A lysine on one of the target's loops stood out at this site: in the starting model, the nanobody surrounded it with hydrophobic side chains, a tyrosine hydroxyl and a glutamate. The target was a carboxypeptidase regulatory-like domain-containing protein from Bacteroidota, possibly just one domain of it.

Target sequence: MFLLLISCGSKPNDFYQGLVMDKNGNLIENVSIFEEYDTENRLKTNKKGYFKLNRTSDRIQSLVFVKEGFKTDTIPTVWAQHGEKLNYQFIKNDTTVVRLKTVKSK

Starting nanobody (VHH): QVQLQESGGGLVQAGGSLRLSCKASGILLRKYLTTWYRQAPGKERELVALIFGPYVTETVDSVKGRFTISRDNVQNTVYLEMNNLKPEDTAVYYCNAFNVETDDEYWGQGTQVTVSS

In silico complex, binder last:
């Protein structure tokens, strides 16, 4: 049984979801999140750092995360690992955790 | 109507272990972002660990490798397993449940953990 791997993945959701926190595990409210190529499609995380953003198209694209005091991050939603399997984040049933880094000023 | 009841606190020697429980009534914890916080005297409440959905668990760096959060959906209970306890872990530990869709939020009354050297 373990010698044969059969991947039967679910279809991607029509929305993104995730939790946003800092390196210390603190959940971050009011992070602006938008699609990389459809920047008008955006919202902000709630008081526990959660977001749920509808996808505007079937286009594969990254999400951009912006909050004053944190380094802006652009995070892919689909990528290939070792050129073989597709990996997904934000658009499957499991919730993706984003860790933002503070801006280095001190 | 909604209640979160923490238990499992107590006095333990440094290096020891405790398992905290947060049992819920009136809500299903599997549908909630569930978080353990702690507060030592004279200090602000701080996040310790969280569990959300079937796949997400997180712990803060200061307890990573020592504390593990888990959920039993049948018992409707979230646990915090605390190993290799240190005096600086001494605090009242609180369970929090937050519905990410409705913003409903509930707190337990807390359970005291005291770690002696």
């Amino acid at each position: 049984m373990f010698l044969l791997l059969i991947s039967c993945g679910s279809k991607p959701n029509d929305f993104y979801q995730g939790l946003v926190m800092d390196k210390n595990g603190n959940l971050i409210e009011n992070v602006s999140i938008f699609e990389e190529y459809d920047t008008e499609n955006r919202l902000k995380t709630n008081k526990k750092g959660y977001f749920k953003l509808n996808r505007t198209s079937d286009r594969i694209q990254s999400l951009v995360f912006v909050k004053e005091g944190f380094k802006t991050d652009t995070i892919p939603t689909v990528w290939a690992q070792h050129g073989e399997k597709l990996n997904y984040q934000f658009i499957k049933n499991d919730t993706t955790v984003v860790r933002l880094k503070t801006v280095k000023s001190k | 109507q909604v209640q979160l009841q923490e238990s499992g606190g107590g006095l333990v020697q440094a290096g020891g272990s405790l398992r905290l429980s947060c049992k819920a009534s009136g809500i299903l914890l599997r549908k909630y972002l569930t978080t353990w916080y702690r507060q030592a005297p004279g200090k602000e409440r701080e996040l310790v660990a969280l569990i959300f959905g079937p796949y997400v668990t997180e712990t803060v760096d200061s307890v990573k490798g020592r504390f593990t959060i888990s959920r039993d959906n049948v018992q409707n209970t979230v646990y915090l397993e605390m190993n290799n306890l240190k005096p600086e872990d001494t605090a009242v530990y609180y369970c929090n449940a937050f519905n990410v869709e409705t913003d409903d939020e509930y707190w337990g009354q807390g359970t005291q953990v005291t770690v002696s050297s």

That lysine was the target's Lys48. Numbering runs sequentially along each chain, without an antibody scheme, and all mutations were in the binder. Every structure and outcome here was computed, with the predicted interfaces assessed rather than binding measured.

## Candidate 1: P54R

The P54R variant showed essentially unchanged predicted binding, so the starting sequence remained the working design. Neither proline nor arginine made steady target contact from this CDR2 position, which probably left the new charge little to act on.

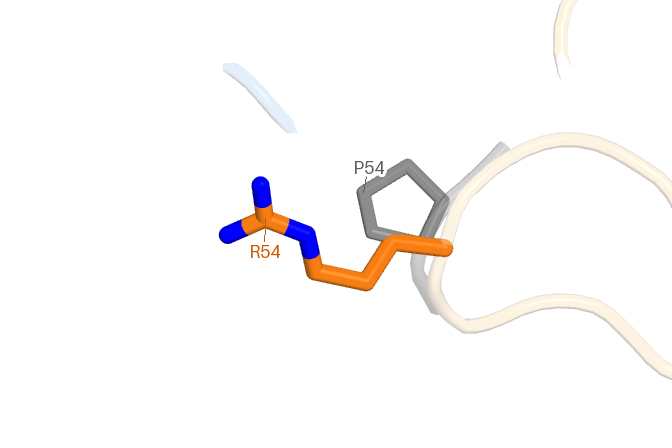
P54R, with no target residue near enough to draw; close-ups show the old side chain in gray, the new in orange and target residues in blue. In every panel, a dashed line is a polar contact in that particular model; some don't hold up in repeat predictions, and the text doesn't count them.

## Candidate 2: F52L

F52L paralleled the working design in modelled binding and was not kept. In CDR2, Phe52 had rested against the target's Leu19, Tyr50 and Thr95; leucine retained only Thr95. Binder Leu50 also lost target Leu27, while binder Asp103 gained a hydrogen bond to target Asn46. A smaller hydrophobic residue seemed tolerable, perhaps helped by that compensation.

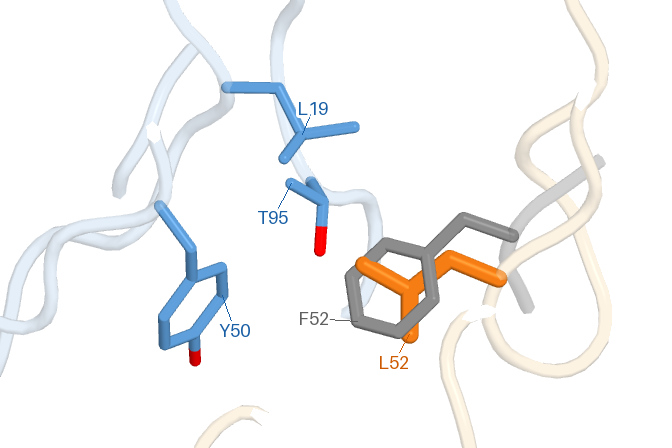
F52L beside target Leu19, Tyr50 and Thr95.

## Candidate 3: K31R

Incorporating K31R was predicted to leave affinity about the same, and it was set aside. This CDR1 swap preserved the positive charge, and neither side chain consistently reached the target.

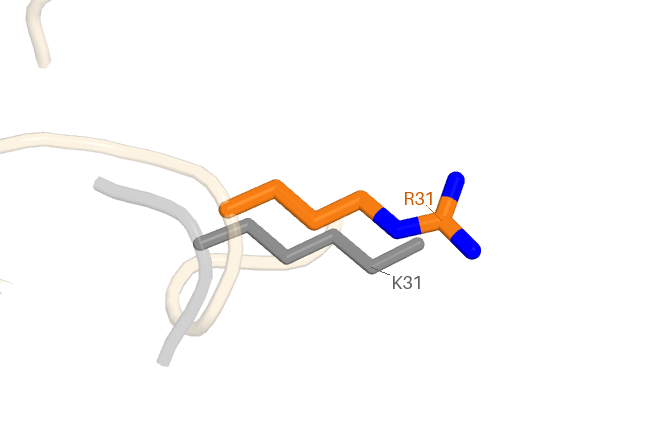
K31R, with no target residue close enough to show.

## Candidate 4: E105L

E105L appeared to compromise predicted binding severely and was dropped. Glu105 in CDR3 had formed salt bridges with the target's Lys47 and Lys48. With leucine, the complex could not be modelled confidently, suggesting that these lysines needed a negative partner.

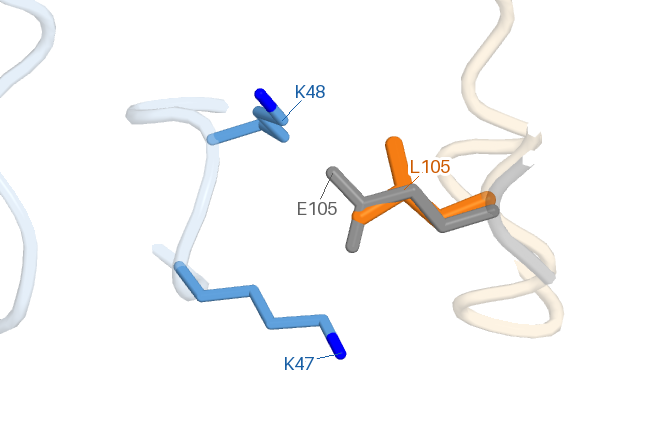
E105L with target Lys47 and Lys48.

## Candidate 5: E58N

E58N pushed predicted binding upward and became the working design. Glu58 in CDR2 had contacted the target's Met21 and Val97 and formed a salt bridge with its Arg99. Asparagine kept Met21, gave up Val97 and hydrogen-bonded to Arg99 instead.

Elsewhere, binder Val60 settled against target Gly25, binder Asp61 made a backbone-to-backbone hydrogen bond with target Asn24, and binder Asn96 hydrogen-bonded to target Lys48. Binder Val100 lost its backbone hydrogen bond to target Asn46. The shorter, neutral side chain may have let the surfaces fit more closely, outweighing the lost salt bridge.

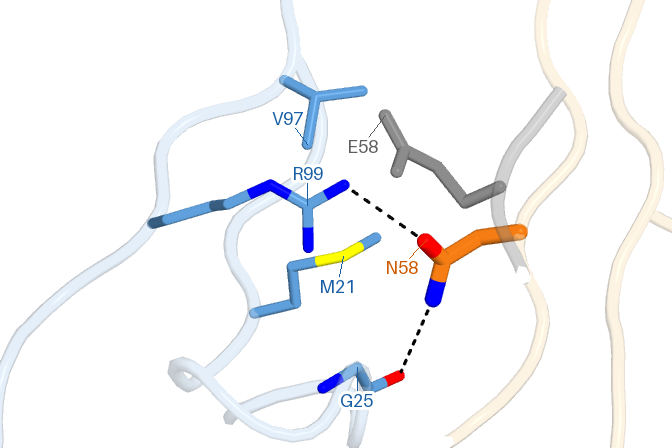
E58N among target Met21, Gly25, Val97 and Arg99.

## Candidate 6: G53N

The computed affinity of G53N came out behind the working design, so glycine stayed. Gly53 in CDR2 had no stable target contact. Asparagine only grazed the target's Asn93 and Thr95, and binder Val60 lost target Gly25. An added side chain may have disturbed the loop while offering little in return.

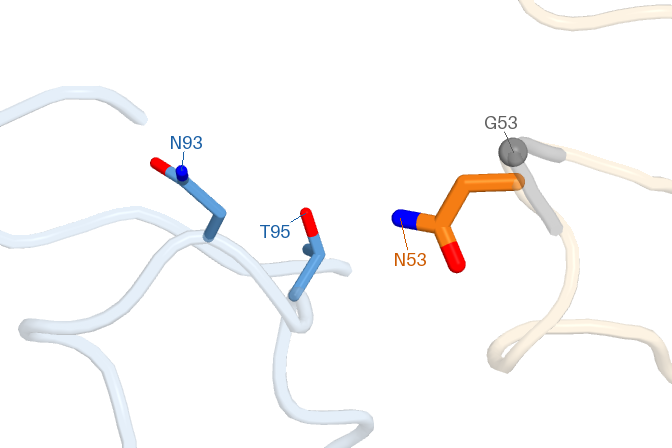
G53N near target Asn93 and Thr95.

## Candidate 7: F52S

The F52S variant showed greatly reduced predicted binding and was discarded. Serine replaced the ring that had covered the target's Leu19, Tyr50 and Thr95, and no reliable binding arrangement emerged. Unlike leucine, it was probably too small and polar for that patch.

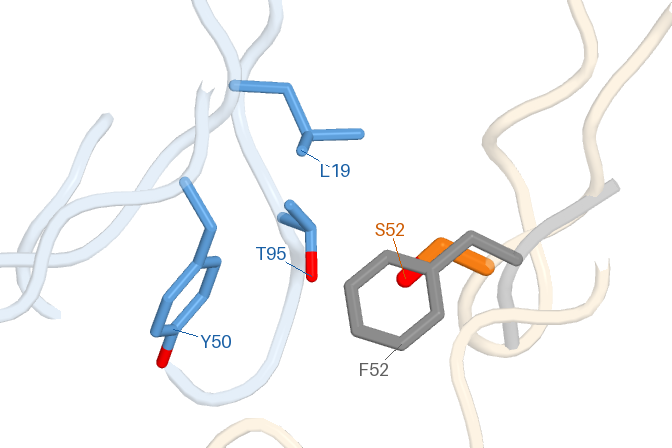
F52S with target Leu19, Tyr50 and Thr95.

## Candidate 8: V100E

V100E underperformed the working design by a wide margin in the predictions and was dropped. Val100 in CDR3 had lain against the target's Tyr50, whereas the glutamate variant gave no trustworthy complex. Putting a charge against that aromatic ring plausibly cost both hydrophobic contact and favorable hydration.

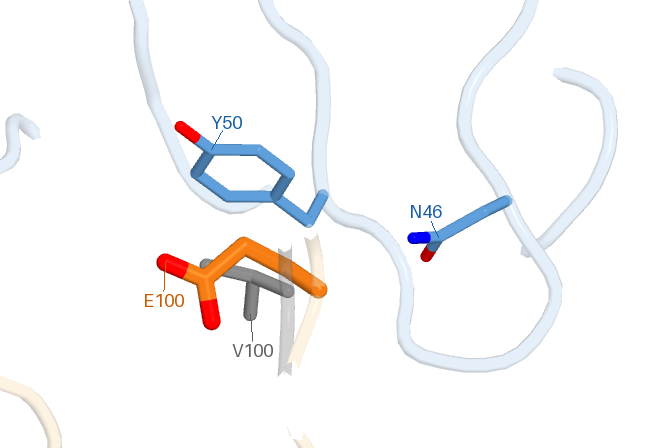
V100E with target Asn46 and Tyr50.

## Candidate 9: F52H

Incorporating F52H was predicted to reduce affinity, so Phe52 stayed. Histidine still met the target's Leu19 and Thr95 but lost Tyr50. Leucine had also lost Tyr50 without a clear penalty, albeit before E58N, so histidine's polarity seemed the likelier problem.

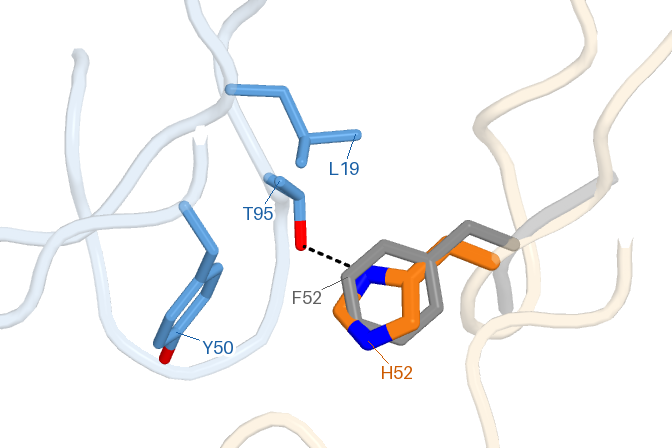
F52H beside target Leu19, Tyr50 and Thr95.

## Candidate 10: Y55T

Y55T appeared to boost modelled binding and joined E58N in the working design. Tyr55 in CDR2 had touched the target's Asp94 at the start but by now had no steady partner. Threonine merely brushed Asp94, too little to explain the gain. Shedding a large, unused ring may have helped.

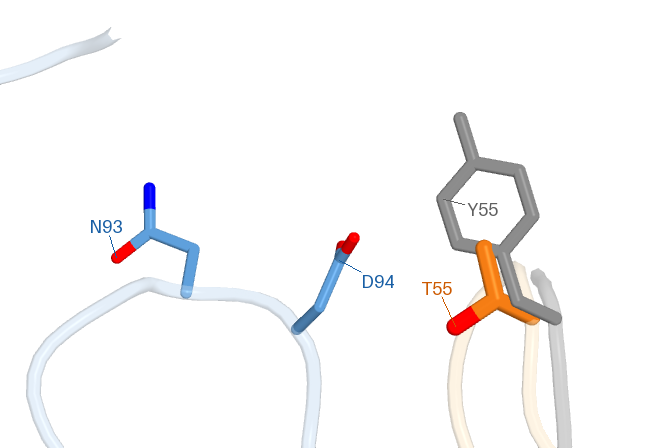
Y55T near target Asn93 and Asp94.

## Candidate 11: G53N

G53N, now alongside Thr55, pushed predicted binding sharply downward and was not kept. Where glycine had made no steady contact, asparagine only skimmed the target's Thr95. The contacts did not explain so large a loss, but both attempts suggested that CDR2 needed glycine's small size or backbone freedom.

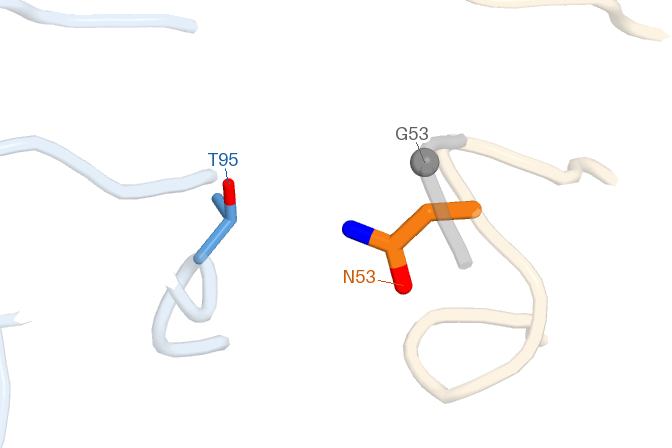
G53N near target Thr95.

## Candidate 12: D103E

The predicted affinity of D103E came out ahead, and the mutation was added to the working design. Aspartate and glutamate at this CDR3 position both made only marginal contact with the target's Asn46. However, binder Lys64 no longer sat close to target Arg99. Relief of that like-charge repulsion may have helped, though its link to the mutation was unclear.

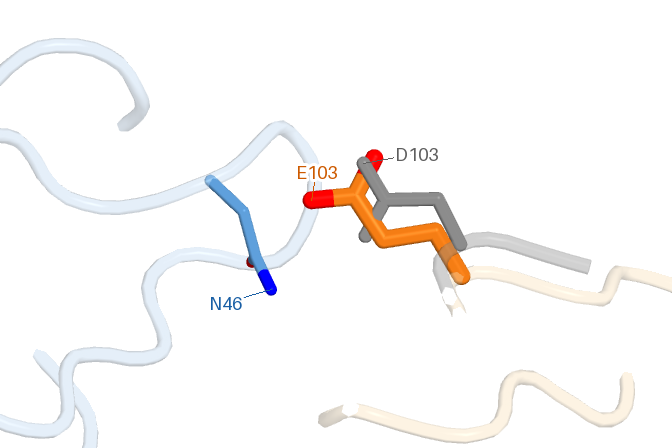
D103E beside target Asn46.

## Candidate 13: E105D

The E105D variant showed little change in predicted binding, and Glu105 was retained. The shorter aspartate lay against the target's Lys47 and kept that salt bridge but lost the one to Lys48. Binder Lys64 also moved back near target Arg99. Set beside E105L, this suggested that negative charge mattered more than exact reach.

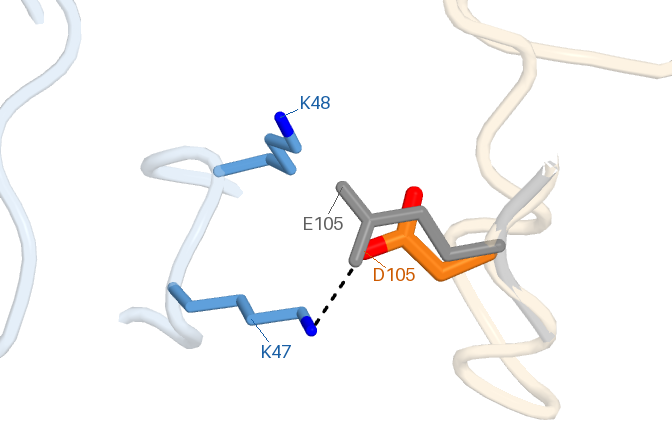
E105D with target Lys47 and Lys48.

## Candidate 14: V56H

V56H badly underperformed the working design in computed binding and was dropped. Both valine and histidine at this CDR2 position contacted the target's Thr95 and Val97, so the contact partners did not explain the drop. A bulkier, more polar ring may have fitted poorly where a compact hydrophobic group had sat.

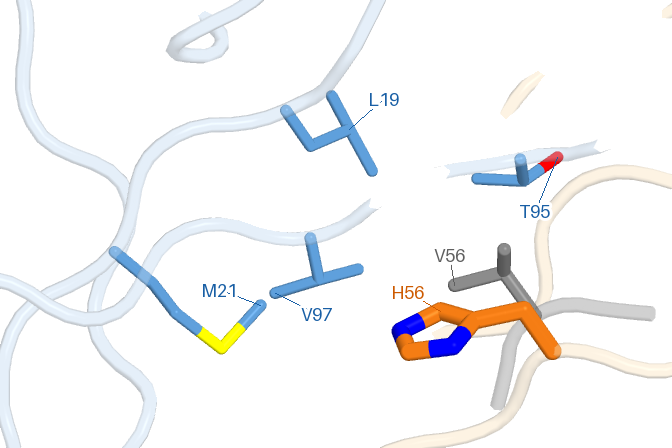
V56H among target Leu19, Met21, Thr95 and Val97.

## Candidate 15: T55N

Incorporating T55N was not predicted to alter affinity appreciably, so Thr55 remained. Asparagine made fuller contact with the target's Asp94 than threonine had and hydrogen-bonded to the backbone of its Thr95. That bond may only have replaced one to water; either small polar residue seemed to suit the position.

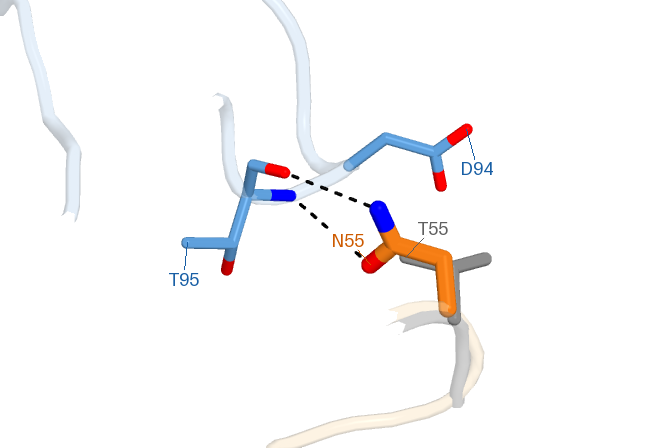
T55N beside target Asp94 and Thr95.

## Candidate 16: T35N

T35N appeared neutral for predicted binding and was not adopted. Thr35 in CDR1 had lightly touched the target's Lys48, and asparagine lightly touched both Lys48 and Leu27. Binder Asn96 lost its hydrogen bond to Lys48 without evident cost, suggesting that this bond was dispensable.

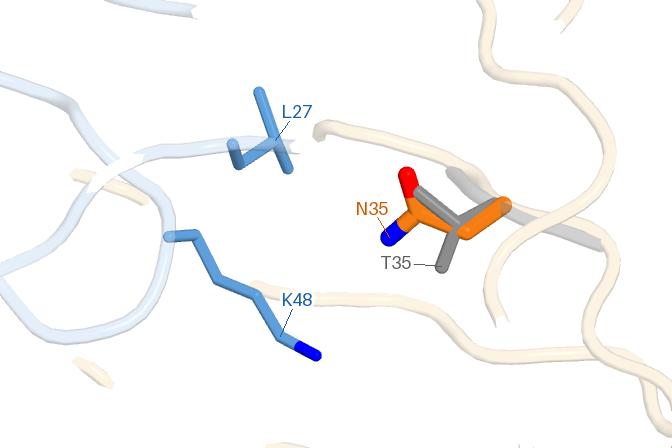
T35N near target Leu27 and Lys48.

## Candidate 17: T35Y

T35Y pushed computed binding far downward and was discarded. Tyrosine turned threonine's glancing contact into firm packing against the target's Leu27 and Lys48, but its neighbors paid. Binder Leu33 shifted from target Lys48 to Leu19, binder Phe52 lost target Tyr50, and binder Val56 lost target Val97. The ring probably wedged the surfaces apart where threonine and asparagine had fitted.

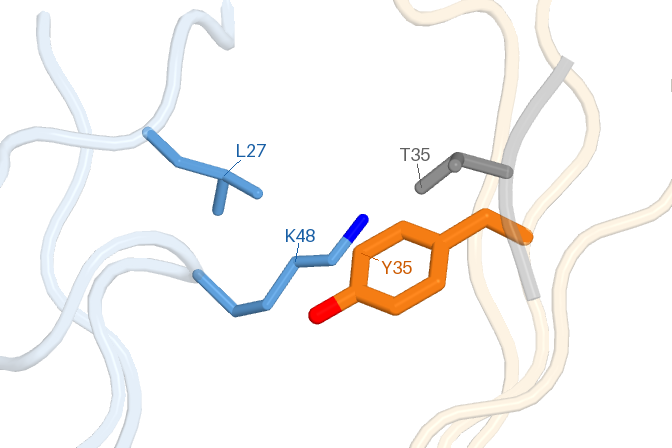
T35Y against target Leu27 and Lys48.

## Candidate 18: E103Y

The modelled affinity of E103Y came out behind, so Glu103 stayed. Tyrosine pressed against the target's Asn46, which glutamate had only brushed. Binder Val100's backbone hydrogen bond to Asn46, which had returned in the working design, disappeared. The ring may have crowded that bond, and losing an acid near the target's lysines may also have hurt.

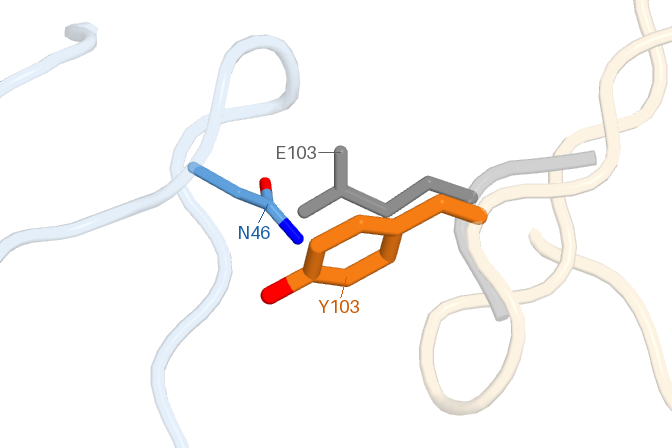
E103Y beside target Asn46.

## Candidate 19: L33F

The L33F variant showed reduced predicted binding and was not kept. Leu33 in CDR1 had leaned on the target's Lys48, and phenylalanine added Leu19 and Leu27. Binder Asn58 gained a hydrogen bond to the backbone of target Gly25, but binder Val100 lost its backbone bond to target Asn46. The extra bulk may have nudged the nanobody out of its preferred fit.

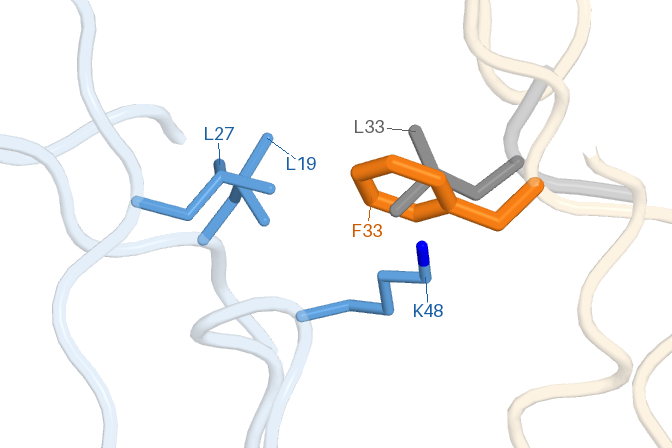
L33F among target Leu19, Leu27 and Lys48.

## What the predictions favored

The best design carried Y55T, E58N and D103E. It had a confidently modelled interface and far better predicted binding than the starting nanobody.

Final sequence: QVQLQESGGGLVQAGGSLRLSCKASGILLRKYLTTWYRQAPGKERELVALIFGPTVTNTVDSVKGRFTISRDNVQNTVYLEMNNLKPEDTAVYYCNAFNVETEDEYWGQGTQVTVSS

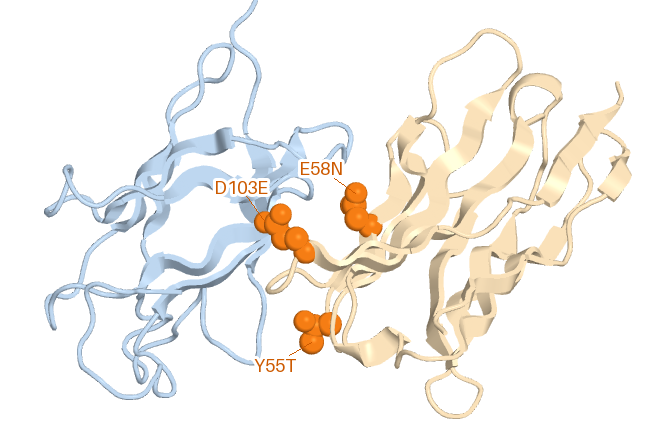
The final complex, with the target in pale blue, the binder in pale orange and side chains differing from the start as orange spheres.

Around the target's Lys47 and Lys48, the predictions favored an acid at binder position 105, either glutamate or aspartate. The binder's Leu33 and Phe98 lay against Lys48, while its Tyr37 and Asn96 supplied hydrogen bonds. Nearby, binder Glu101 paired with target Lys52, and the binder's framework helped cover the target's Asn24, Gly25 and Leu27, though those contacts were not tested directly.

The target's Tyr50, Thr95 and Val97 favored hydrophobic partners: phenylalanine at binder position 52 (leucine was tolerated early on) and valine at 56 and 100. By the target's Met21 and Arg99, neutral asparagine at binder position 58 was preferred to glutamate. Elsewhere in the binder, the models favored glycine at 53, a small polar residue at 55 and glutamate at 103.

The things to avoid were polar or charged replacements at those hydrophobic positions, loss of the charge at 105, and aromatic bulk at 33, 35 or 103. Those rings each added contact locally while disrupting contacts elsewhere, and predicted binding fell every time.